The target is the ryanodine receptor Ryr from Pseudomonadota, possibly a single domain of it.

Target sequence: MARATELLSDAVEAIARVNHDVWAAKRIAEGWRYGPQRDDTGKLHPDLVAYEHLNEGEKAYDRETAQVIVAELLRRGLIKPGGMA

Starting nanobody (both chains are numbered sequentially): EVQLVESGGGLVQAGGSLRLSCAASGSIFSKSLVGWYRQAPGKQRVVVASIFGSGVTAYSNSVKGRFTISRDNAKNTVYLQMNSLKPEDTAVYYCWLNDWIPEEYWGQGTQVTVSS

Here is the predicted structure of the unmutated complex.
């Protein structure tokens, strides 16, 4: 439900950051570093930056994943929209 | 300007423990990617562990289960708890901070020597 996920927008942003960081941490542990263009032989990737330095289009992919996660938690009744009473 | 100061290195027997600390100044530490690299004699500097501002961590396979990275954002400090140390862990350990690519900062290094 799009309205419920909007009410949890801070959670969506936090989860998006974590989603990026998990991917980036794995790449870094495997020896990957930042490079302006992807180079599989040299293990360089342009998205190996902090989430805050991704452009909005790149952040949008992480936010889409986060929105699906939040929606599934809501559907299962594991969280509820809105703040604390 | 960012300055990184490592401490906690030393000589320890195999199976022992050490805790490394790295204090950062001059940066927005809470949002930085920070971590530890090490360089053994005659080898390239390689990643040991990293921790993001989110708290997400990653470890090289050689240290998983033995080393724990943590951060204290209030003190601008990152830690490496090193347990079950082996002679192959002998290296200079460098604190590393990345707050914007290509902006990387390195400490001076602290020697860890593990005797058998």
């Amino acid at each position: 439900m799009a309205r419920a996920t909007e009410l949890l927008s801070d959670a969506v942003e936090a989860i998006a950051r974590v989603n990026h960081d998990v991917w980036a941490a794995k790449r870094i542990a495997e020896g990957w570093r930042y490079g302006p263009q992807r180079d599989d032989t040299g293990k360089l990737h342009p998205d190996l930056v902090a989430y805050e330095h991704l452009n909005e289009g790149e952040k949008a992919y992480d936010r889409e994943t986060a929105q699906v996660i939040v929606a599934e938690l809501l559907r299962r009744g594991l969280i509820k929209p809105g703040g604390m009473a | 300007e960012v300055q990184l100061v490592e401490s906690g290195g030393g000589l320890v027997q195999a199976g022992g423990s050490l805790r490394l600390s790295c204090a950062a100044s001059g940066s927005i530490f809470s949002k930085s990617l920070v971590g530890w690299y090490r360089q053994a004699p005659g080898k390239q500097r390689v990643v040991v562990a990293s921790i993001f501002g989110s708290g997400v961590t990653a470890y090289s396979n050689s240290v998983k289960g033995r080393f724990t990275i943590s951060r204290d954002n209030a003190k601008n400090t990152v830690y490496l708890q090193m347990n079950s140390l082996k002679p192959e862990d002998t290296a200079v350990y460098y604190c590393w901070l990345n707050d914007w690519i290509p902006e990387e900062y390195w400490g001076q290094g602290t020697q860890v020597t593990v005797s058998s």

All structures here are predicted, and every effect on binding is a computed judgment of the modelled interface, not a measurement.

## Candidate 1: L33Y/F52M/W100E

L33Y/F52M/W100E is favored by the calculation and becomes the working design. In CDR1, L33 only grazes target I28, whereas tyrosine packs against target D21, A24, I28, V49 and A50 and hydrogen bonds to D21 and the V49 backbone. In CDR2, flexible M52 keeps phenylalanine's contacts with target D21, A24 and A25 and adds I28. In CDR3, E100 rests on target H53 as tryptophan did. The tyrosine, bridging a helix and a loop, is a plausible source of the gain, though its effect is not isolated.

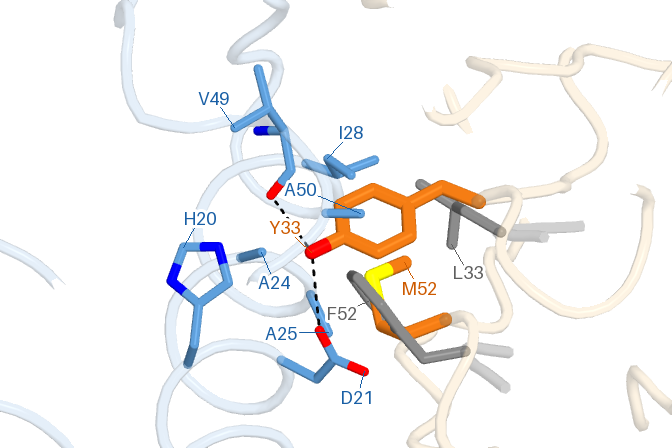
L33Y and F52M are shown near target D21, A24, A25, I28, V49 and A50, with old side chains gray, new ones orange and target residues blue. Dashes in these pictures mark polar contacts in a single prediction; a bond that most other predictions lack is treated as absent in the text.

## Candidate 2: G53R/Y59N

With G53R/Y59N, predicted affinity decreases. Arginine at CDR2 position 53, where glycine only skims target D21, forms a salt bridge with target E52 but also comes close to target R17. Repulsion between the arginines may outweigh the new pairing. Binder position 59 stays marginal to target A29 with either side chain.

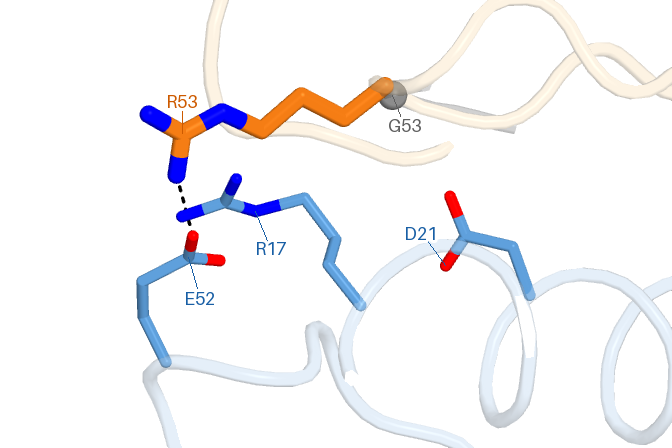
G53R is shown with target R17, D21 and E52.

## Candidate 3: S50T/A58N

S50T/A58N, both in CDR2, is expected to reduce affinity. The threonine remains peripheral to target I28, while asparagine gives up alanine's packing on target A25, and binder M52 loses target A24. Larger side chains may keep this part of the nanobody from lying close to the alanine-rich helix.

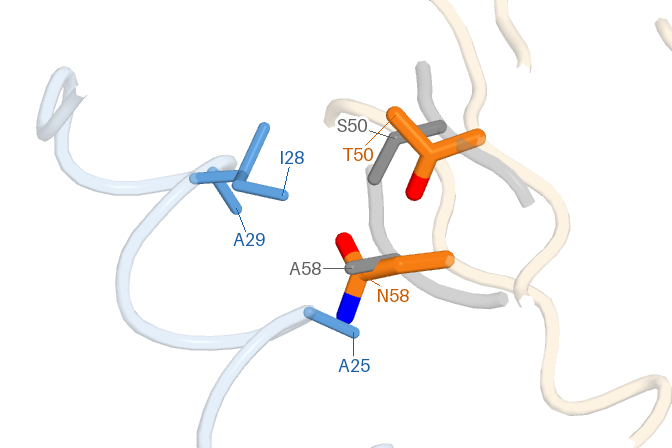
S50T and A58N are shown with target A25, I28 and A29.

## Candidate 4: G53S/E104D

G53S/E104D gives a predicted gain and is carried forward as the working design. Serine adds a hydrogen bond to target R17 that glycine lacks, offering a small, neutral partner for the charge. In CDR3, the shorter D104 preserves the salt bridge with target R33. Binder N98 loses a hydrogen bond to the target L48 backbone, and either mutation could account for the net benefit.

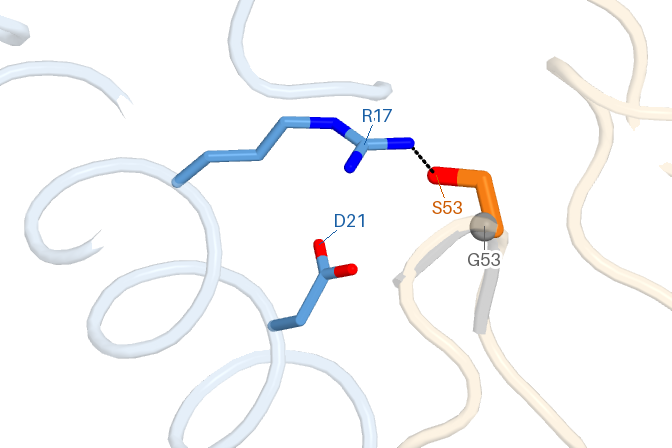
G53S is shown with target R17 and D21.

## Candidate 5: S50D/S54T/E100L

The calculation strongly disfavors S50D/S54T/E100L. No reliable binding mode emerges, so the new contacts are unknown. In the working design, CDR2 residue S54 hydrogen bonds to target D21 through both side chain and backbone, S50 lies near target A25 and I28, and E100 packs on target H53. Placing a charge by the nonpolar patch or crowding D21 could each be costly.

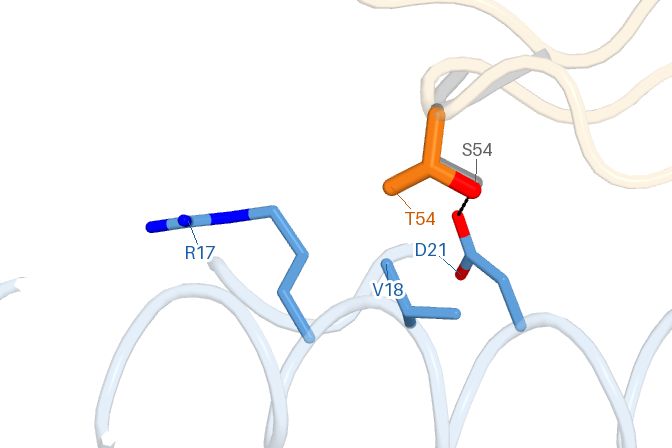
S54T is shown with target R17, V18 and D21.

## Candidate 6: Y33W/S54L/T57A

Y33W/S54L/T57A brings a predicted loss. Tryptophan still covers target A24, I28 and the loop around V49, and leucine finds target R17 and V18, but neither retains the hydrogen bonds to target D21. Nonpolar packing appears a poor substitute for hydroxyls at this carboxylate. In CDR2, T57A removes only a glancing contact with target A25.

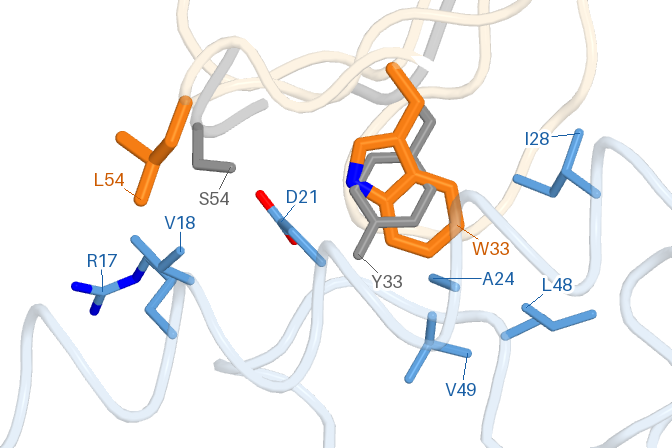
Y33W and S54L are shown with target R17, V18, D21, A24, I28, L48 and V49.

## Candidate 7: Y33E/T57H/D104E

Predicted affinity falls with Y33E/T57H/D104E. Glutamate at binder position 33 hydrogen bonds to the target A50 backbone but abandons the tyrosine's packing and its bond to target D21. Binder S54 also loosens its hold on D21. H57 stays peripheral and E104 keeps the salt bridge to target R33, making loss of the tyrosine the likeliest cause.

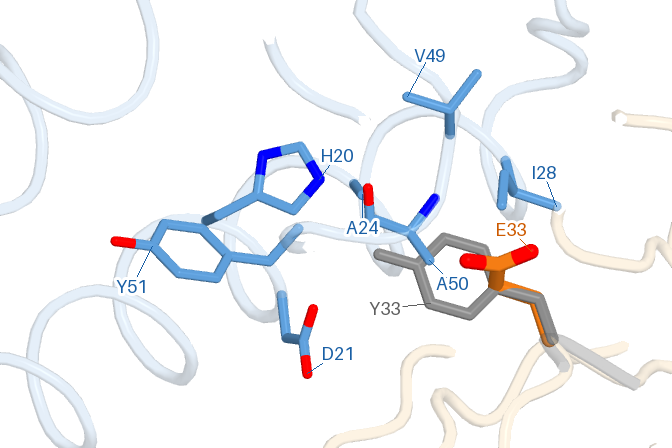
Y33E is shown with target D21, A24, I28, V49 and A50.

## Candidate 8: M52H/S54W

M52H/S54W is expected to reduce affinity sharply, and the complex cannot be modelled with confidence. Histidine replaces a flexible, nonpolar chain lying along the target helix from D21 to I28. Tryptophan replaces the small hydroxyl serving target D21. Both changes seem ill-suited to a close fit, but their contributions cannot be separated.

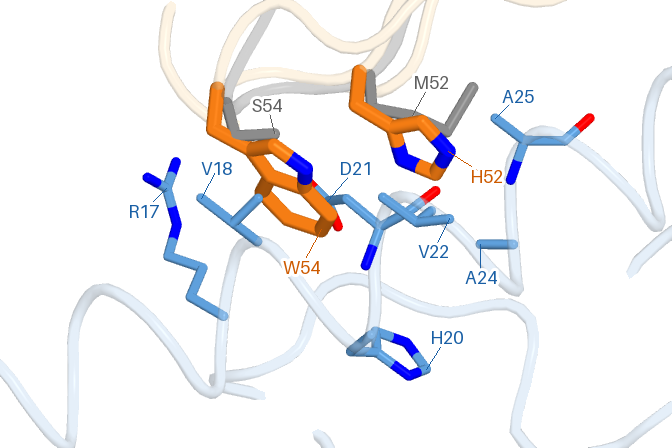
M52H and S54W, laid onto the working design's pose, are shown with target R17, V18, D21, A24 and A25.

## Candidate 9: S30D/M52F

A large predicted loss follows from S30D/M52F. In CDR1, aspartate loses serine's faint contact with target R17. Phenylalanine touches the same target residues as methionine, yet binder Y33 loses its hydrogen bond to target D21 and its packing on D21 and A24. The rigid ring may displace the neighboring tyrosine, although S30D could also contribute.

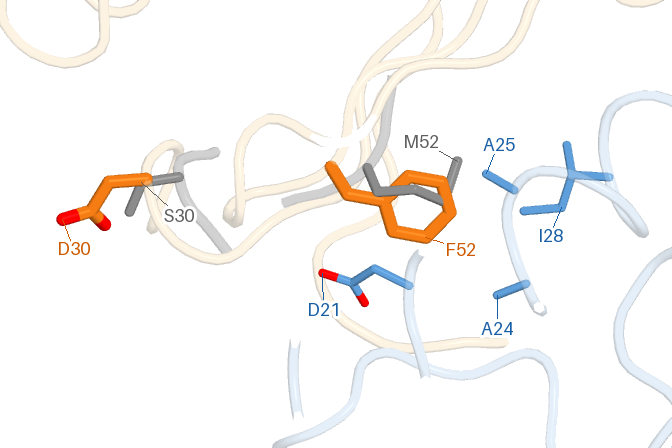
M52F and S30D are shown with target D21, A24, A25 and I28.

## Candidate 10: S54R/P102I

S54R/P102I is heavily disfavored by the calculation. Arginine does not pair with target D21 as its charge might suggest. It drops the serine's hydrogen bonds and lies against target V18 and the like-charged R17. In CDR3, isoleucine loses proline's packing on target Y34 and V49, so separate parts of the interface suffer together.

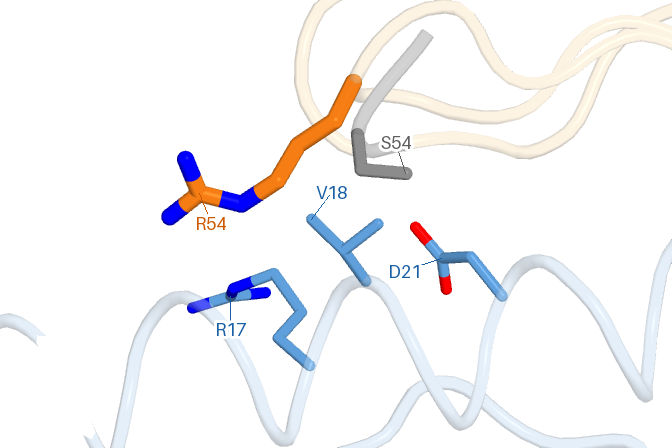
S54R is shown with target R17, V18 and D21.

## Candidate 11: Y33G/S54Q

For Y33G/S54Q, predicted affinity drops steeply, and the nanobody has no dependable placement. Glycine removes the ring spanning the target's helix and loop, while glutamine replaces a short hydrogen-bonding group with a much longer one. Altering both partners of target D21 at once plausibly undoes the anchor.

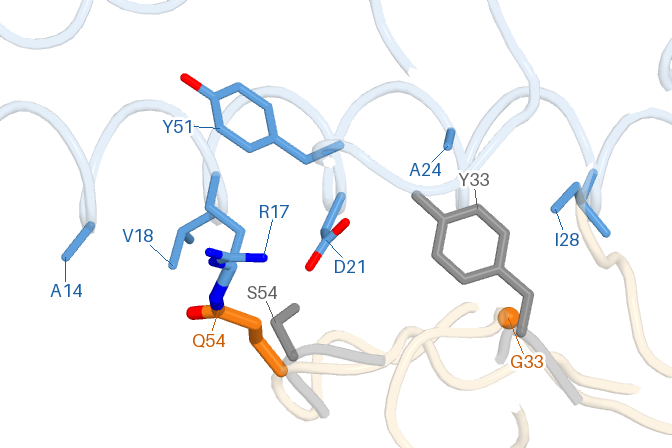
Y33G and S54Q are shown with target R17, V18, D21, A24 and I28.

## Candidate 12: N98M/P102G

N98M/P102G is expected to enhance affinity and becomes the working design. Neither new CDR3 residue does much directly: methionine brushes target L48 and V49, and glycine gives up proline's packing on target Y34 and V49. However, binder E100 gains packing and a backbone-to-backbone hydrogen bond with target A50, and binder I101 settles on target H53. Binder Y33 releases target V49 and A50 but keeps its helix contacts. Glycine's flexibility may let CDR3 reseat itself.

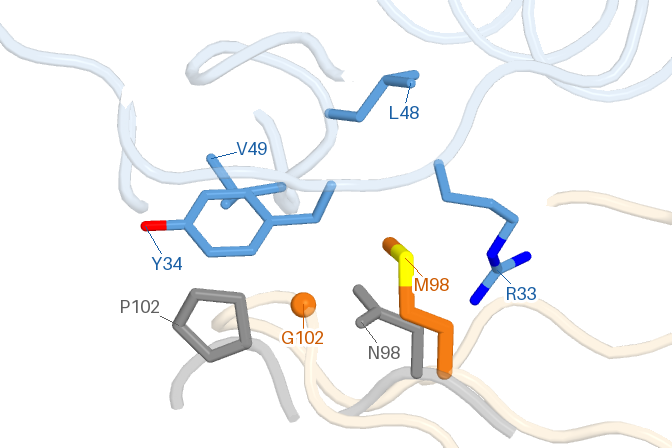
N98M and P102G are shown with target R33, Y34, L48 and V49.

## Candidate 13: Y59M/G102Y

Y59M/G102Y produces a large predicted loss. Tyrosine restores packing on target Y34 and V49, but binder E100 loses target A50 and binder I101 loses target H53. As with proline, filling this spot seems to come at the expense of the neighboring CDR3 contacts. Y59M removes only a slight touch on target A29.

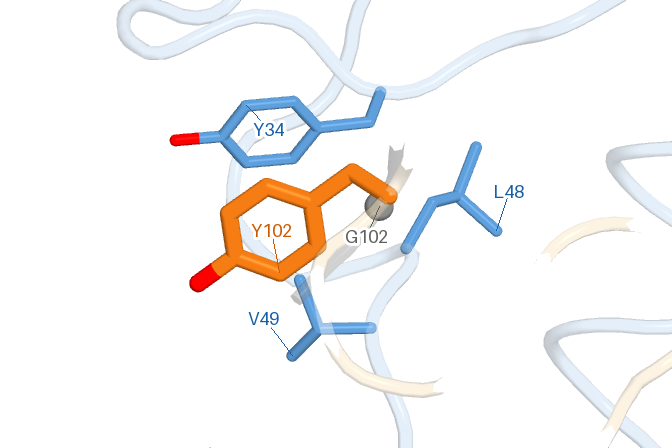
G102Y is shown with target Y34, L48 and V49.

## Candidate 14: Y33F/A58I

The calculation disfavors Y33F/A58I. Phenylalanine preserves the packing on target D21, A24 and I28 but has no hydroxyl to bond with D21. Isoleucine extends from target A25 to K26 and A29, while binder M52 loses target A24 and framework Y37 loses its hydrogen bond to target R33. The missing hydroxyl, the added bulk or both may be responsible.

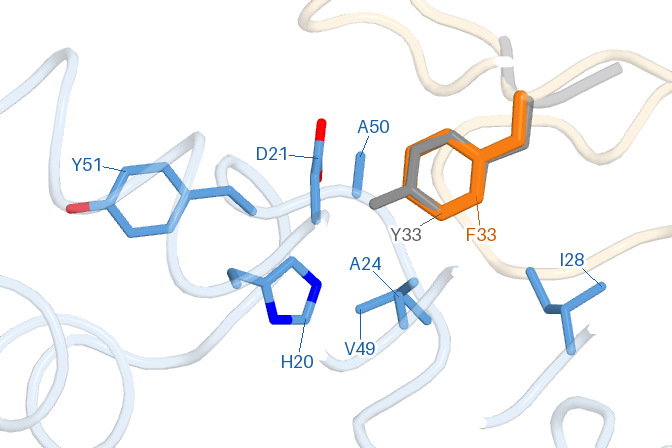
Y33F is shown with target D21, A24, I28, V49 and A50.

## Candidate 15: S50E/D104W

Predicted affinity decreases with S50E/D104W. Glutamate presses against nonpolar target A25 and I28, while binder M52 and A58 lose helix packing. Tryptophan lies on target I28 and R33 but forfeits the salt bridge. The new contacts probably do not repay a lost ion pair and a charge placed on a nonpolar surface.

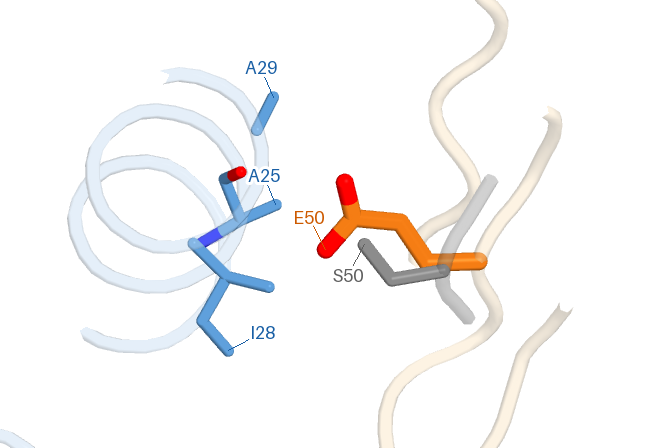
S50E is shown with target A25, I28 and A29.

## Candidate 16: Y33W/S54G/W96Y

Y33W/S54G/W96Y is expected to lower affinity substantially. Tryptophan again favors the target L48 and V49 loop over D21, and glycine scarcely reaches D21, so neither hydrogen bonds to it. At the base of CDR3, W96 packs on target I28 and R33, whereas the smaller tyrosine only skims I28.

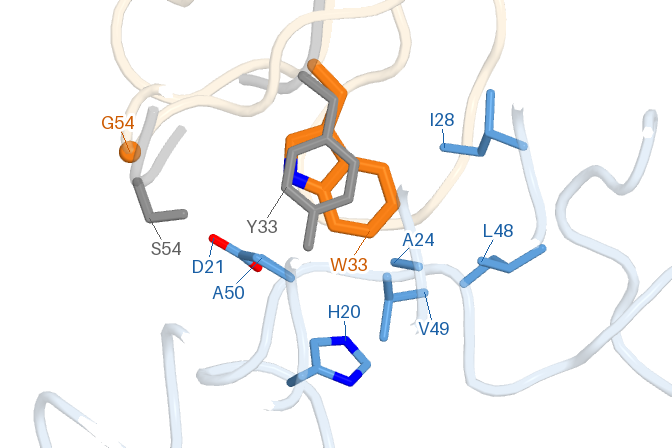
Y33W and S54G are shown with target D21, A24, I28, L48 and V49.

## Candidate 17: W96Y/I101N

W96Y/I101N is strongly disfavored by the calculation. Asparagine keeps isoleucine's packing on target H53 and adds a hydrogen bond, but tyrosine again fails to cover target I28 and R33. Binder Y37 loses its bond to target R33, and binder E100 its backbone bond to target A50. The recurring loss suggests that position 96 needs the broad indole, though W96Y is never tested alone.

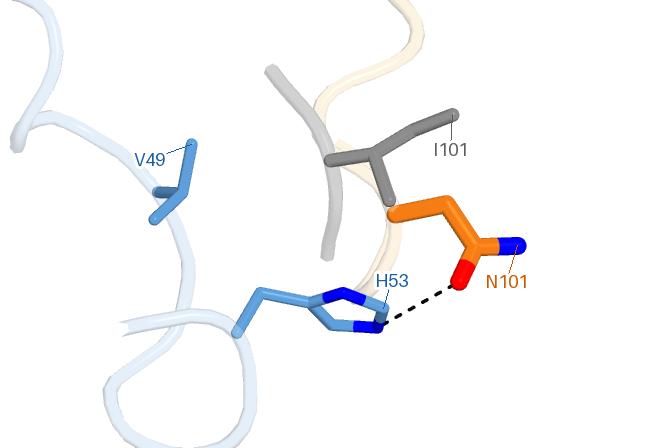
I101N is shown with target V49 and H53.

## Candidate 18: S53I/E100Y

S53I/E100Y gives a predicted loss. Serine at binder position 53 by now only grazes target D21, while isoleucine adds a backbone hydrogen bond to it and packs on target A50. Y100 keeps the backbone bond to A50 and packing on target H53, and removes a like charge near target E52. It loses packing on A50, and binder Y37 loses its bond to target R33, but these mixed changes do not clearly explain the outcome.

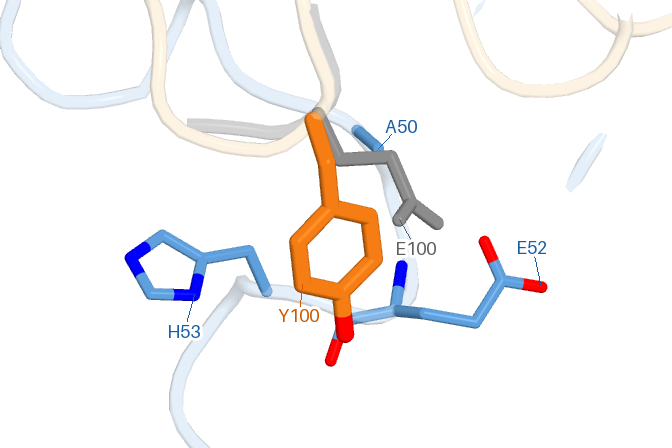
E100Y is shown with target A50, E52 and H53.

## Candidate 19: Y33R/S53E

With Y33R/S53E, predicted affinity decreases markedly. The arginine bonds to the backbone of target L48 and V49 instead of pairing with D21, leaving the tyrosine's helix contacts unfilled. The glutamate sits near like-charged target E52, and binder S54 loses its backbone bond to target D21. A weakened anchor and repulsion probably combine.

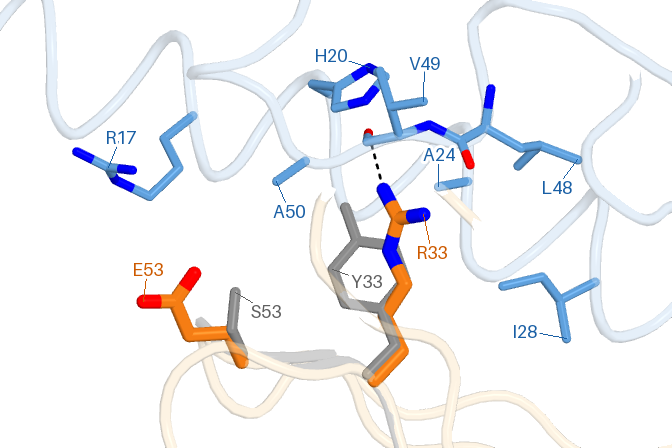
Y33R and S53E are shown with target R17, A24, I28, L48, V49 and A50.

## The final design

Candidate 12 is the best overall, carrying L33Y/F52M/G53S/N98M/W100E/P102G/E104D. Its interface is confidently modelled, and its predicted affinity is far above that of the starting nanobody.

Final sequence: EVQLVESGGGLVQAGGSLRLSCAASGSIFSKSYVGWYRQAPGKQRVVVASIMSSGVTAYSNSVKGRFTISRDNAKNTVYLQMNSLKPEDTAVYYCWLMDEIGEDYWGQGTQVTVSS

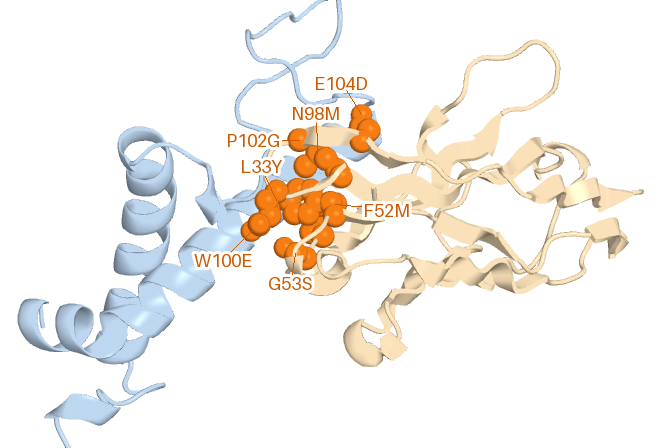
The final complex is shown with the target pale blue, the binder pale orange and the side chains that differ from the start as orange spheres.

## What the predictions favor

Every candidate combines mutations, so preferences at individual positions are inferences. The clearest is for hydroxyl partners at target D21, supplied by binder Y33 and S54. Every candidate that replaces either is disfavored, even when it adds nonpolar contact or a positive charge.

Along the target helix from D21 to A29, the predictions favor close, mostly nonpolar packing: the ring of Y33, flexible M52, V56 and framework V47, with small side chains at binder positions 50 and 58. Target R33 is best served by the broad W96 ring, which also covers target I28, together with a hydrogen bond from Y37 and an acid at position 104. In CDR3, glycine at 102, introduced alongside M98, appears to let the E100 backbone pair with target A50 while E100 and I101 rest on target H53.

The calculation argues against bulk at binder positions 50, 54, 58 and 102, and against rings at 52. It also disfavors either charge at binder position 53, which lies between target R17 and E52. Extra contacts that displace the existing anchors generally bring a predicted loss.